# Substitutions in a nanobody against Dictyostelium discoideum nuclear transport factor 2

Target, nuclear transport factor 2: MQSVDPQVVGVGKQFVEHYYGIFDSNRAGLTQIYQQQTTLTWEGKFLSGADAIVKHIVELPFQQTNRKINSIDCQQTYQPGIMITVTGTLIIDGEAKNQLKFVQVFNLASNNGSFLLINDFFRLVLD

Starting nanobody (VHH): QVQLQESGGGLVQPGSSLRLSCAASGFPFELYAMAWVRQAPGKGPEWVSSIFPDSDNTWYATSVKGRFSISRDNPSKTLYLQMNSLRPEDSAVYYCARRDFIFGPGGPEYRGQGTQVTVSS

Computed backbone of the complex, before any changes:
Amino acid sequence: MQSVDPQVVGVGKQFVEHYYGIFDSNRAGLTQIYQQQTTLTWEGKFLSGADAIVKHIVELPFQQTNRKINSIDCQQTYQPGIMITVTGTLIIDGEAKNQLKFVQVFNLASNNGSFLLINDFFRLVLD
Amino acid sequence: QVQLQESGGGLVQPGSSLRLSCAASGFPFELYAMAWVRQAPGKGPEWVSSIFPDSDNTWYATSVKGRFSISRDNPSKTLYLQMNSLRPEDSAVYYCARRDFIFGPGGPEYRGQGTQVTVSS
Repeated sequence: MQSVDPQVVGVGKQFVEHYYGIFDSNRAGLTQIYQQQTTLTWEGKFLSGADAIVKHIVELPFQQTNRKINSIDCQQTYQPGIMITVTGTLIIDGEAKNQLKFVQVFNLASNNGSFLLINDFFRLVLD
Repeated sequence: QVQLQESGGGLVQPGSSLRLSCAASGFPFELYAMAWVRQAPGKGPEWVSSIFPDSDNTWYATSVKGRFSISRDNPSKTLYLQMNSLRPEDSAVYYCARRDFIFGPGGPEYRGQGTQVTVSS
């Protein structure tokens, strides 16, 4: 039976918990994660570099978010690193009627035991 | 003040096992990821293994995976490295390190004085 290395899954899930913990509590804190070399595609808009990415996220037209994570899939990459796909439901400003399905993909590069976020894709899933 | 003190190194034959320990003080050990880093003479530091603060999640360099096992005991503020099937290329000074940043740019890495492991016939 084939399976993903449990260590890859463990690191990936820890990243997701860490990332959304910051996003949903204080989005400006994402400067800890986004780097000069990171790219984000947010709903089709391409952004490069920590300053542009964090500015975009901070300026989104809502004050707080909560989310329910539906799935987290992780695979080791040849770079090496970890590719992570997350699906879930985003609740904006505490209004349960405003639940938005999303998918987000993270590519983490591994280097000497640390992990750097290199690529980030965020999409709302309409119908 | 962060203090890390490694112990358990020694001179052993190839194929032997050793268990390294690292006593930590001066910080809330249970909140930090910890790592082992090694440095052979004339070479730069090489990351060996990491362990997350309060989980079973561990991560290993390819050169040691399957032979080395990292663990921690948060109540005693102690980090361990079980080294099995030792090879001459494992000879190095081994350092215990606190990792301030796992998912982002590196910060200061705090490490101890190290413990020598020498594997020779």

The site combines a target helix, running through Gln7, Gly10, Val11, Gln14, Phe15 and His18, with a loop and strand spanning Asn111 to Leu116. The binder's CDR2 lies against the helix, while its CDR3 pairs with the strand and also reaches the helix. Numbering is sequential along each chain and follows no antibody scheme. All structures and changes in binding are computed, and none is confirmed by measurement.

Design 1. Binding is evaluated for I102G, which is predicted to hurt it greatly. In the starting design, binder Ile102 in CDR3 forms a backbone hydrogen bond with target Phe115, whereas the variant has no reliable placement. Glycine could form the same bond, so the β-branched side chain may serve to keep the loop extended for pairing.

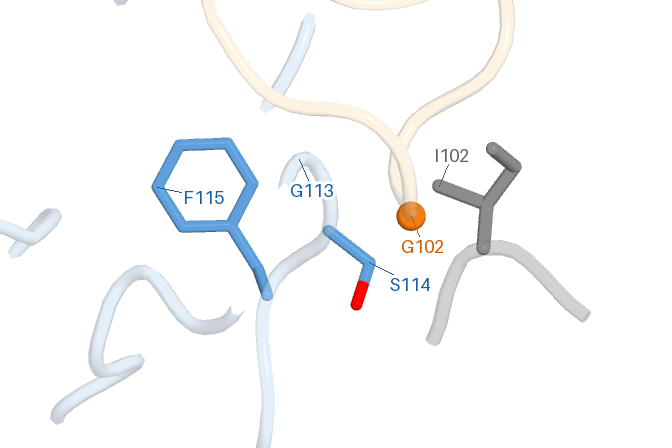
I102G beside target Gly113, Ser114 and Phe115, with the old side chain gray, the new residue orange and the target blue. Dashes in these pictures mark polar contacts in a single prediction; the text follows the consensus of the predictions, so the two can differ.

Design 2. N57R/G104Q, within the binding region, strongly disfavors predicted binding. Binder Asn57 originally rests on target Gly10, and binder Gly104 makes a second backbone bond to target Phe115. The variant cannot be docked with confidence. A side chain at 104 may crowd the strand pairing, although the bulky arginine could also contribute.

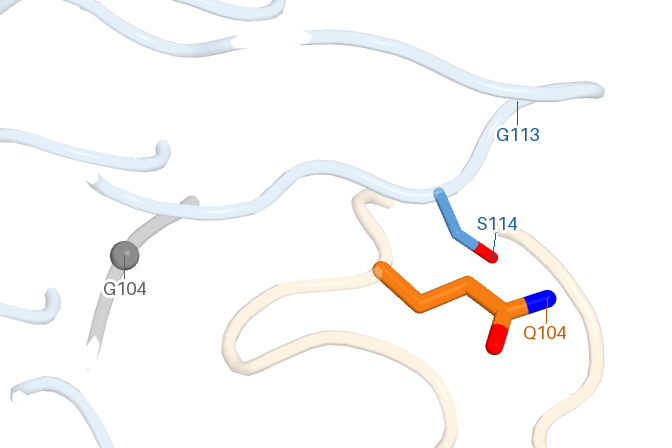
G104Q near target Gly113 and Ser114, with the old binder superimposed on the new pose.

Design 3. With F101Q/G104Y, the binder is expected to bind far less strongly. No dependable complex emerges. Binder Phe101 only grazes target Ser114 beforehand, so suspicion again falls on replacing Gly104, though neither substitution is tested alone.

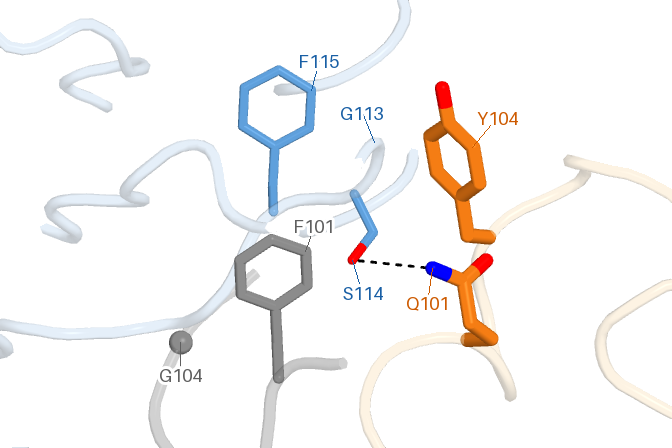
F101Q/G104Y near target Gly113, Ser114 and Phe115, with the old binder superimposed on the new pose.

Design 4. The predicted outcome of N57T is a gain in binding. Where asparagine meets only target Gly10, threonine at this CDR2 position packs against Gly10, Val11 and Gln14 and hydrogen-bonds to Gln14. Binder Asp54 also gains a bond to that glutamine. Threonine's methyl and hydroxyl groups appear to suit this partly nonpolar, partly polar helix face. This design becomes the current lead.

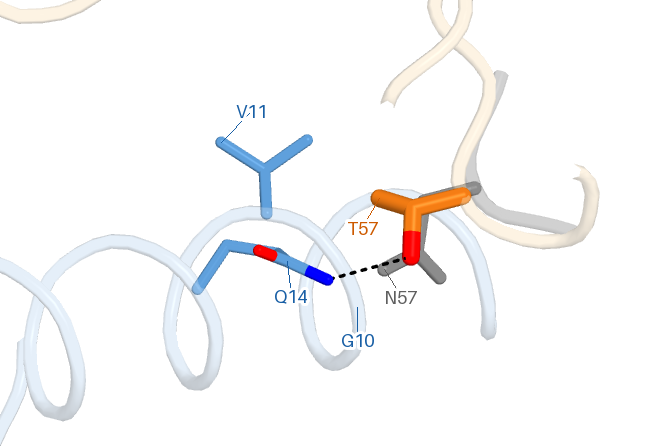
N57T beside target Gly10, Val11 and Gln14.

Design 5. In the T58A/G106P variant, the modelled hold on the target is essentially unchanged. Binder residue 58 remains at the fringe near target Gln7, and residue 106 has no lasting contact in either form. Target Ser114 trades a hydrogen bond with binder Arg99 for one with the Phe101 backbone, and binder Pro105 loses contact with target Leu116. The pair is not retained.

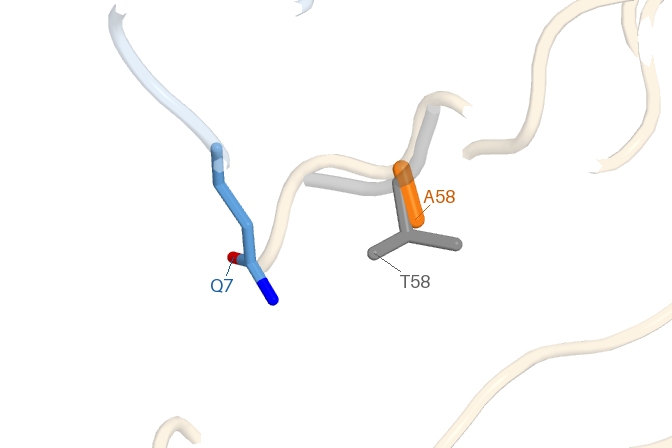
T58A beside target Gln7.

Design 6. Checked in silico, P108Y looks like a downgrade. Unlike proline, tyrosine at this CDR3 position hydrogen-bonds to the backbone of target Asn112, and binder Phe52 and Thr58 also gain contacts. However, binder Trp59 loses its packing against target Gln7 and Val11, as does binder Thr57 against target Gln14. These losses along the helix may outweigh the gains, and the current lead stands.

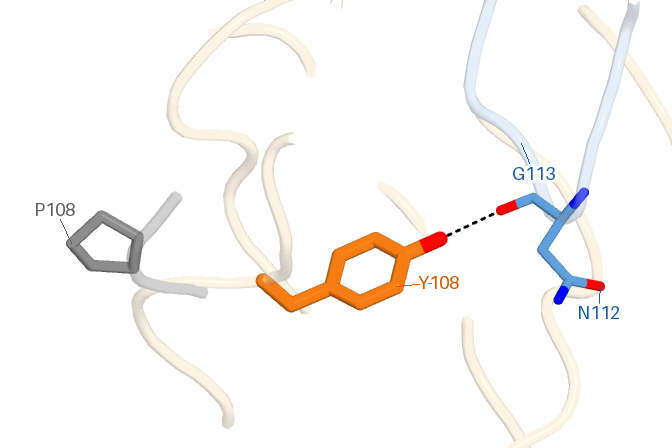
P108Y near target Asn112 and Gly113, with the old binder superimposed on the new pose.

Design 7. Binding is computed for L31K/D54K/T57N/P108K, which neither helps nor hurts appreciably. Binder residue 54 exchanges its hydrogen bond to target Gln14 for a salt bridge with target Glu17, while the lysines at 31 and 108 find no stable partner. Binder Asn57 gives up the contact with target Val11 and the bond to Gln14, and binder Arg99 loses its bond to target Ser114. The salt bridge may offset these losses. The set is not adopted.

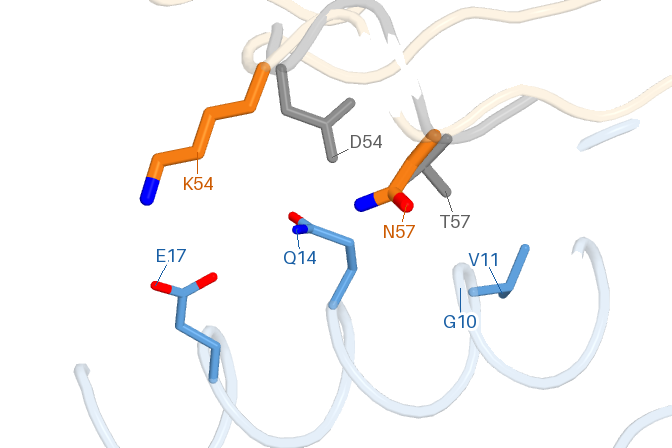
D54K/T57N beside target Gly10, Val11, Gln14 and Glu17.

Design 8. T58A/R99N/G107S/P108Y, spread over CDR2 and CDR3, favors binding in the model. Shortening binder Arg99 to asparagine removes hydrogen bonds to target Ser114 and the Asn112 backbone, and binder Tyr108 now bonds to that backbone. Binder Ala58 and Ser107 make little or no contact. Binder Phe52 gains target Val11, while binder Pro105 loses target Leu116. In contrast to design 6, tyrosine arrives without disturbing Trp59, perhaps because the smaller residue at 99 leaves it room, but no substitution can be credited individually. All four join N57T in the current lead.

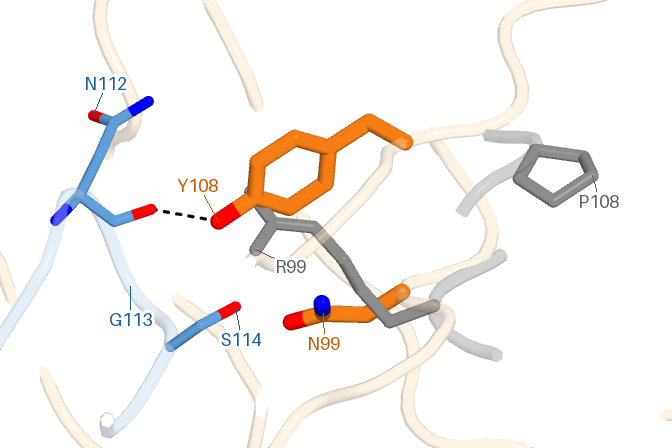
R99N/P108Y beside target Asn112, Gly113 and Ser114.

Design 9. If the current lead is edited by T57N/D100K/S107G/Y108P, it is predicted to bind less strongly. Binder residue 57 retreats to target Gly10 alone, residue 108 loses its bond to target Asn112, and Asp54 loses its bond to target Gln14. Binder positions 100 and 107 offer little contact either way. New hydrogen bonds from binder Ser55 and Tyr60 to the target helix apparently fail to compensate.

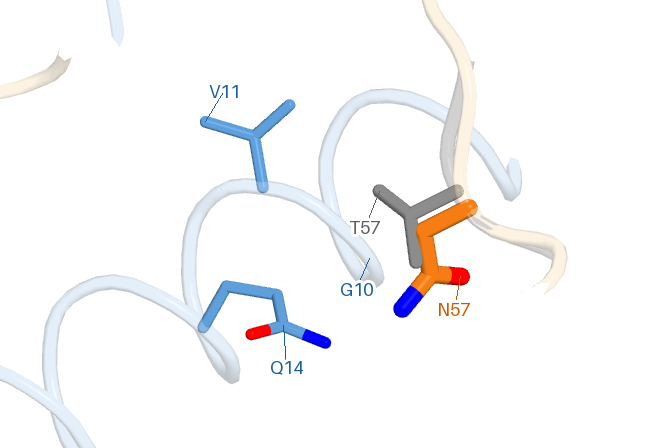
T57N beside target Gly10, Val11 and Gln14.

Design 10. The computed outcome of W59Y/I102L is a large loss of binding. Binder Trp59 in CDR2 bridges the site, packing against target Gln7, Val11, Gly113 and Phe115 and hydrogen-bonding to the Gly113 backbone. The variant docks differently, with Tyr59 against target Ala28, Thr31, Val54 and Val58, and Leu102 no longer paired with target Phe115. The smaller ring may be unable to span the site, but the leucine could also be responsible.

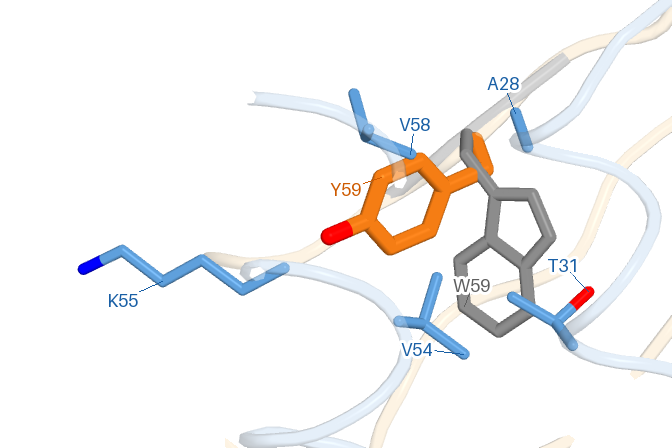
W59Y near target Ala28, Thr31, Val54, Lys55 and Val58, with the old binder superimposed on the new pose.

Design 11. In the F52L/W59M/F103L/G104S variant, the predicted hold on the target is far weaker. The binder's three aromatic rings together cover much of the target helix and Phe115, and the variant yields no trustworthy pose. Hydrophobic character alone may not replace their broad, flat surfaces, although the loss of Gly104 confounds that reading.

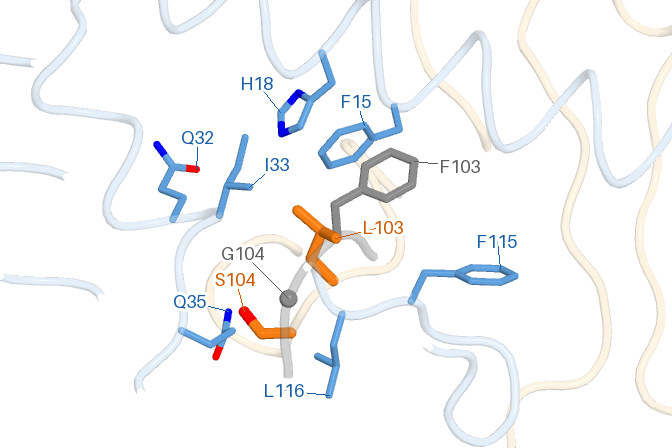
F103L/G104S with target Phe15, His18, Gln32, Ile33, Gln35, Phe115 and Leu116.

Design 12. Assessed computationally, I102L/Y108K looks like a severe downgrade. Binder Leu102 keeps the backbone bond to target Phe115 and even packs against it. However, binder Lys108 does not replace the bond to target Asn112, and binder Trp59 loses both its packing and its bond at target Gly113. Engagement of this target loop seems to matter, though with new contacts forming on the helix, the size of the loss is not fully explained.

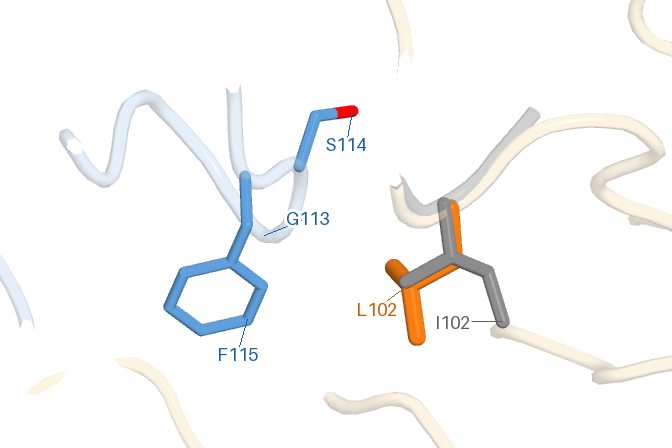
I102L beside target Gly113, Ser114 and Phe115.

Design 13. With F103A, the binder is expected to bind much less strongly. Binder Phe103 in CDR3 nestles among target Val11, Gln14, Phe15, His18 and Phe115, and the alanine variant has no reliable placement. This single substitution suggests that the ring anchors the binder between helix and strand, filling a space that a methyl group cannot.

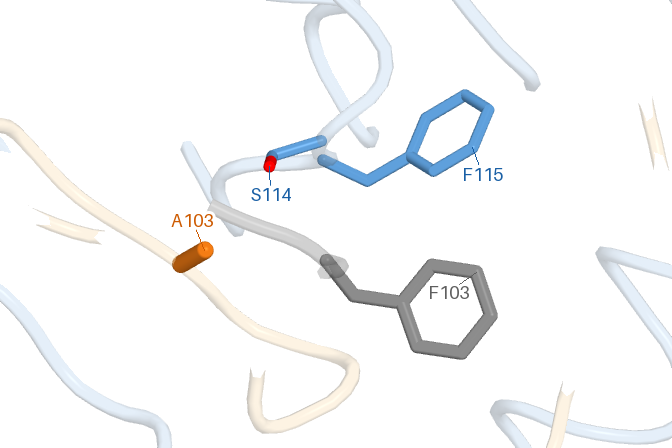
F103A near target Ser114 and Phe115, with the old binder superimposed on the new pose.

Design 14. The predicted outcome of A58T is no real change in binding. Either binder residue merely brushes target Gln7. Binder Trp59 loses target Gly113 but gains Val8, and binder Asn99 and Pro105 add contacts with the target strand. As in design 5, position 58 seems to accept either side chain, and the current lead keeps alanine.

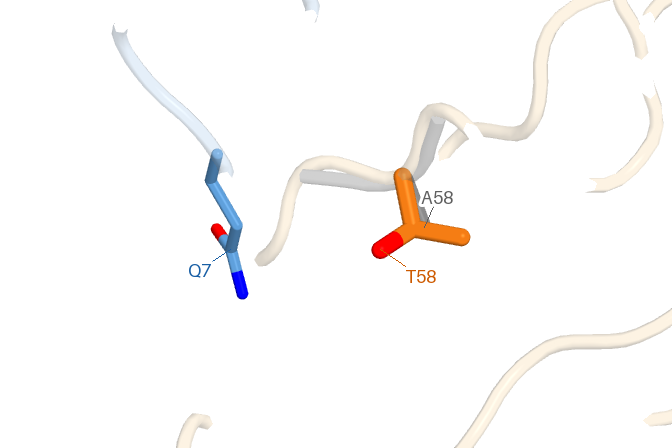
A58T beside target Gln7.

Design 15. F103I, within CDR3, strongly disfavors modelled binding. In place of the ring's contacts with the target helix and Phe115, there is no convincing complex. Isoleucine is hydrophobic yet fails as alanine does, which implies that the pocket needs phenylalanine's reach or flat aromatic shape.

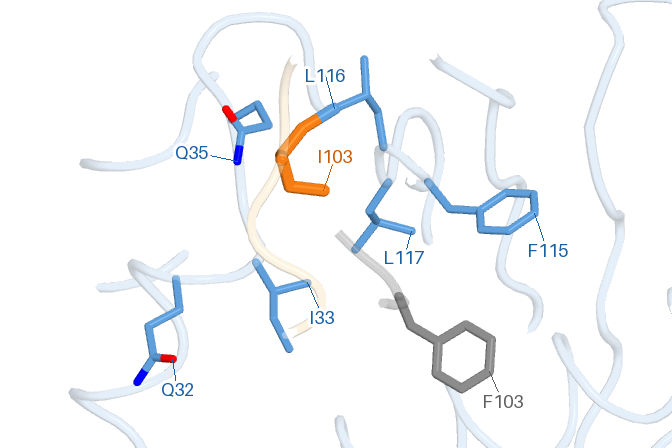
F103I with target Gln32, Ile33, Gln35, Phe115, Leu116 and Leu117, with the old binder superimposed on the new pose.

Design 16. Binding is evaluated for F101N/G106P, which is predicted to help slightly. Both binder positions previously just skim target Ser114. Now the Asn101 backbone hydrogen-bonds to it, Pro106 packs against target Asn111, Asn112 and Ser114, and Pro105 regains target Leu116. Proline may steady CDR3 against the target, but it makes no lasting contact in design 5, so any benefit probably depends on its neighbors. Both substitutions are retained.

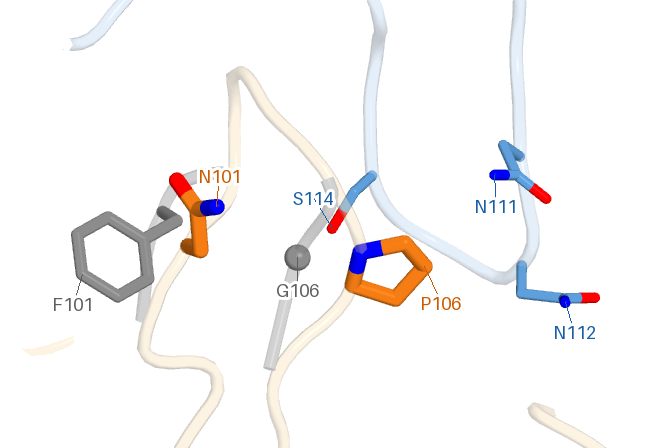
F101N/G106P beside target Asn111, Asn112 and Ser114.

Design 16 is the best overall and carries N57T/T58A/R99N/F101N/G106P/G107S/P108Y. Its interface is modelled with confidence, and it is predicted to bind far better than the starting design.

Final nanobody: QVQLQESGGGLVQPGSSLRLSCAASGFPFELYAMAWVRQAPGKGPEWVSSIFPDSDTAWYATSVKGRFSISRDNPSKTLYLQMNSLRPEDSAVYYCARNDNIFGPPSYEYRGQGTQVTVSS

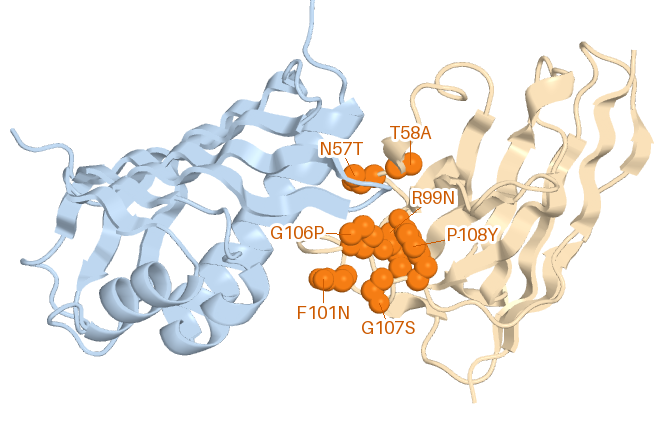
The final complex, with the target pale blue, the binder pale orange and the side chains that differ from the start as orange spheres.

The predictions favor a binder whose CDR3 pairs with the backbone of target Phe115 through Ile102 and Gly104, with the aromatic Phe103 between them reaching the helix. In CDR2, they favor a compact threonine at 57, alongside the rings of Phe52 and Trp59 and a hydrogen bond from Asp54 to target Gln14. Framework Trp47 rests on the target loop, and framework Lys65 forms a salt bridge with target Asp5. Binder Tyr108 and Pro106 add contacts around target Asn112, but are favored only in combinations that include Asn99 and Ser107. Position 58 accepts alanine or threonine.

The predictions most directly disfavor glycine at binder position 102, smaller aliphatic residues at 103, and Tyr108 introduced alone beside Arg99. Side chains at 104, leucine at 102 and replacements for Trp59 also appear best avoided, although each is seen only together with other substitutions.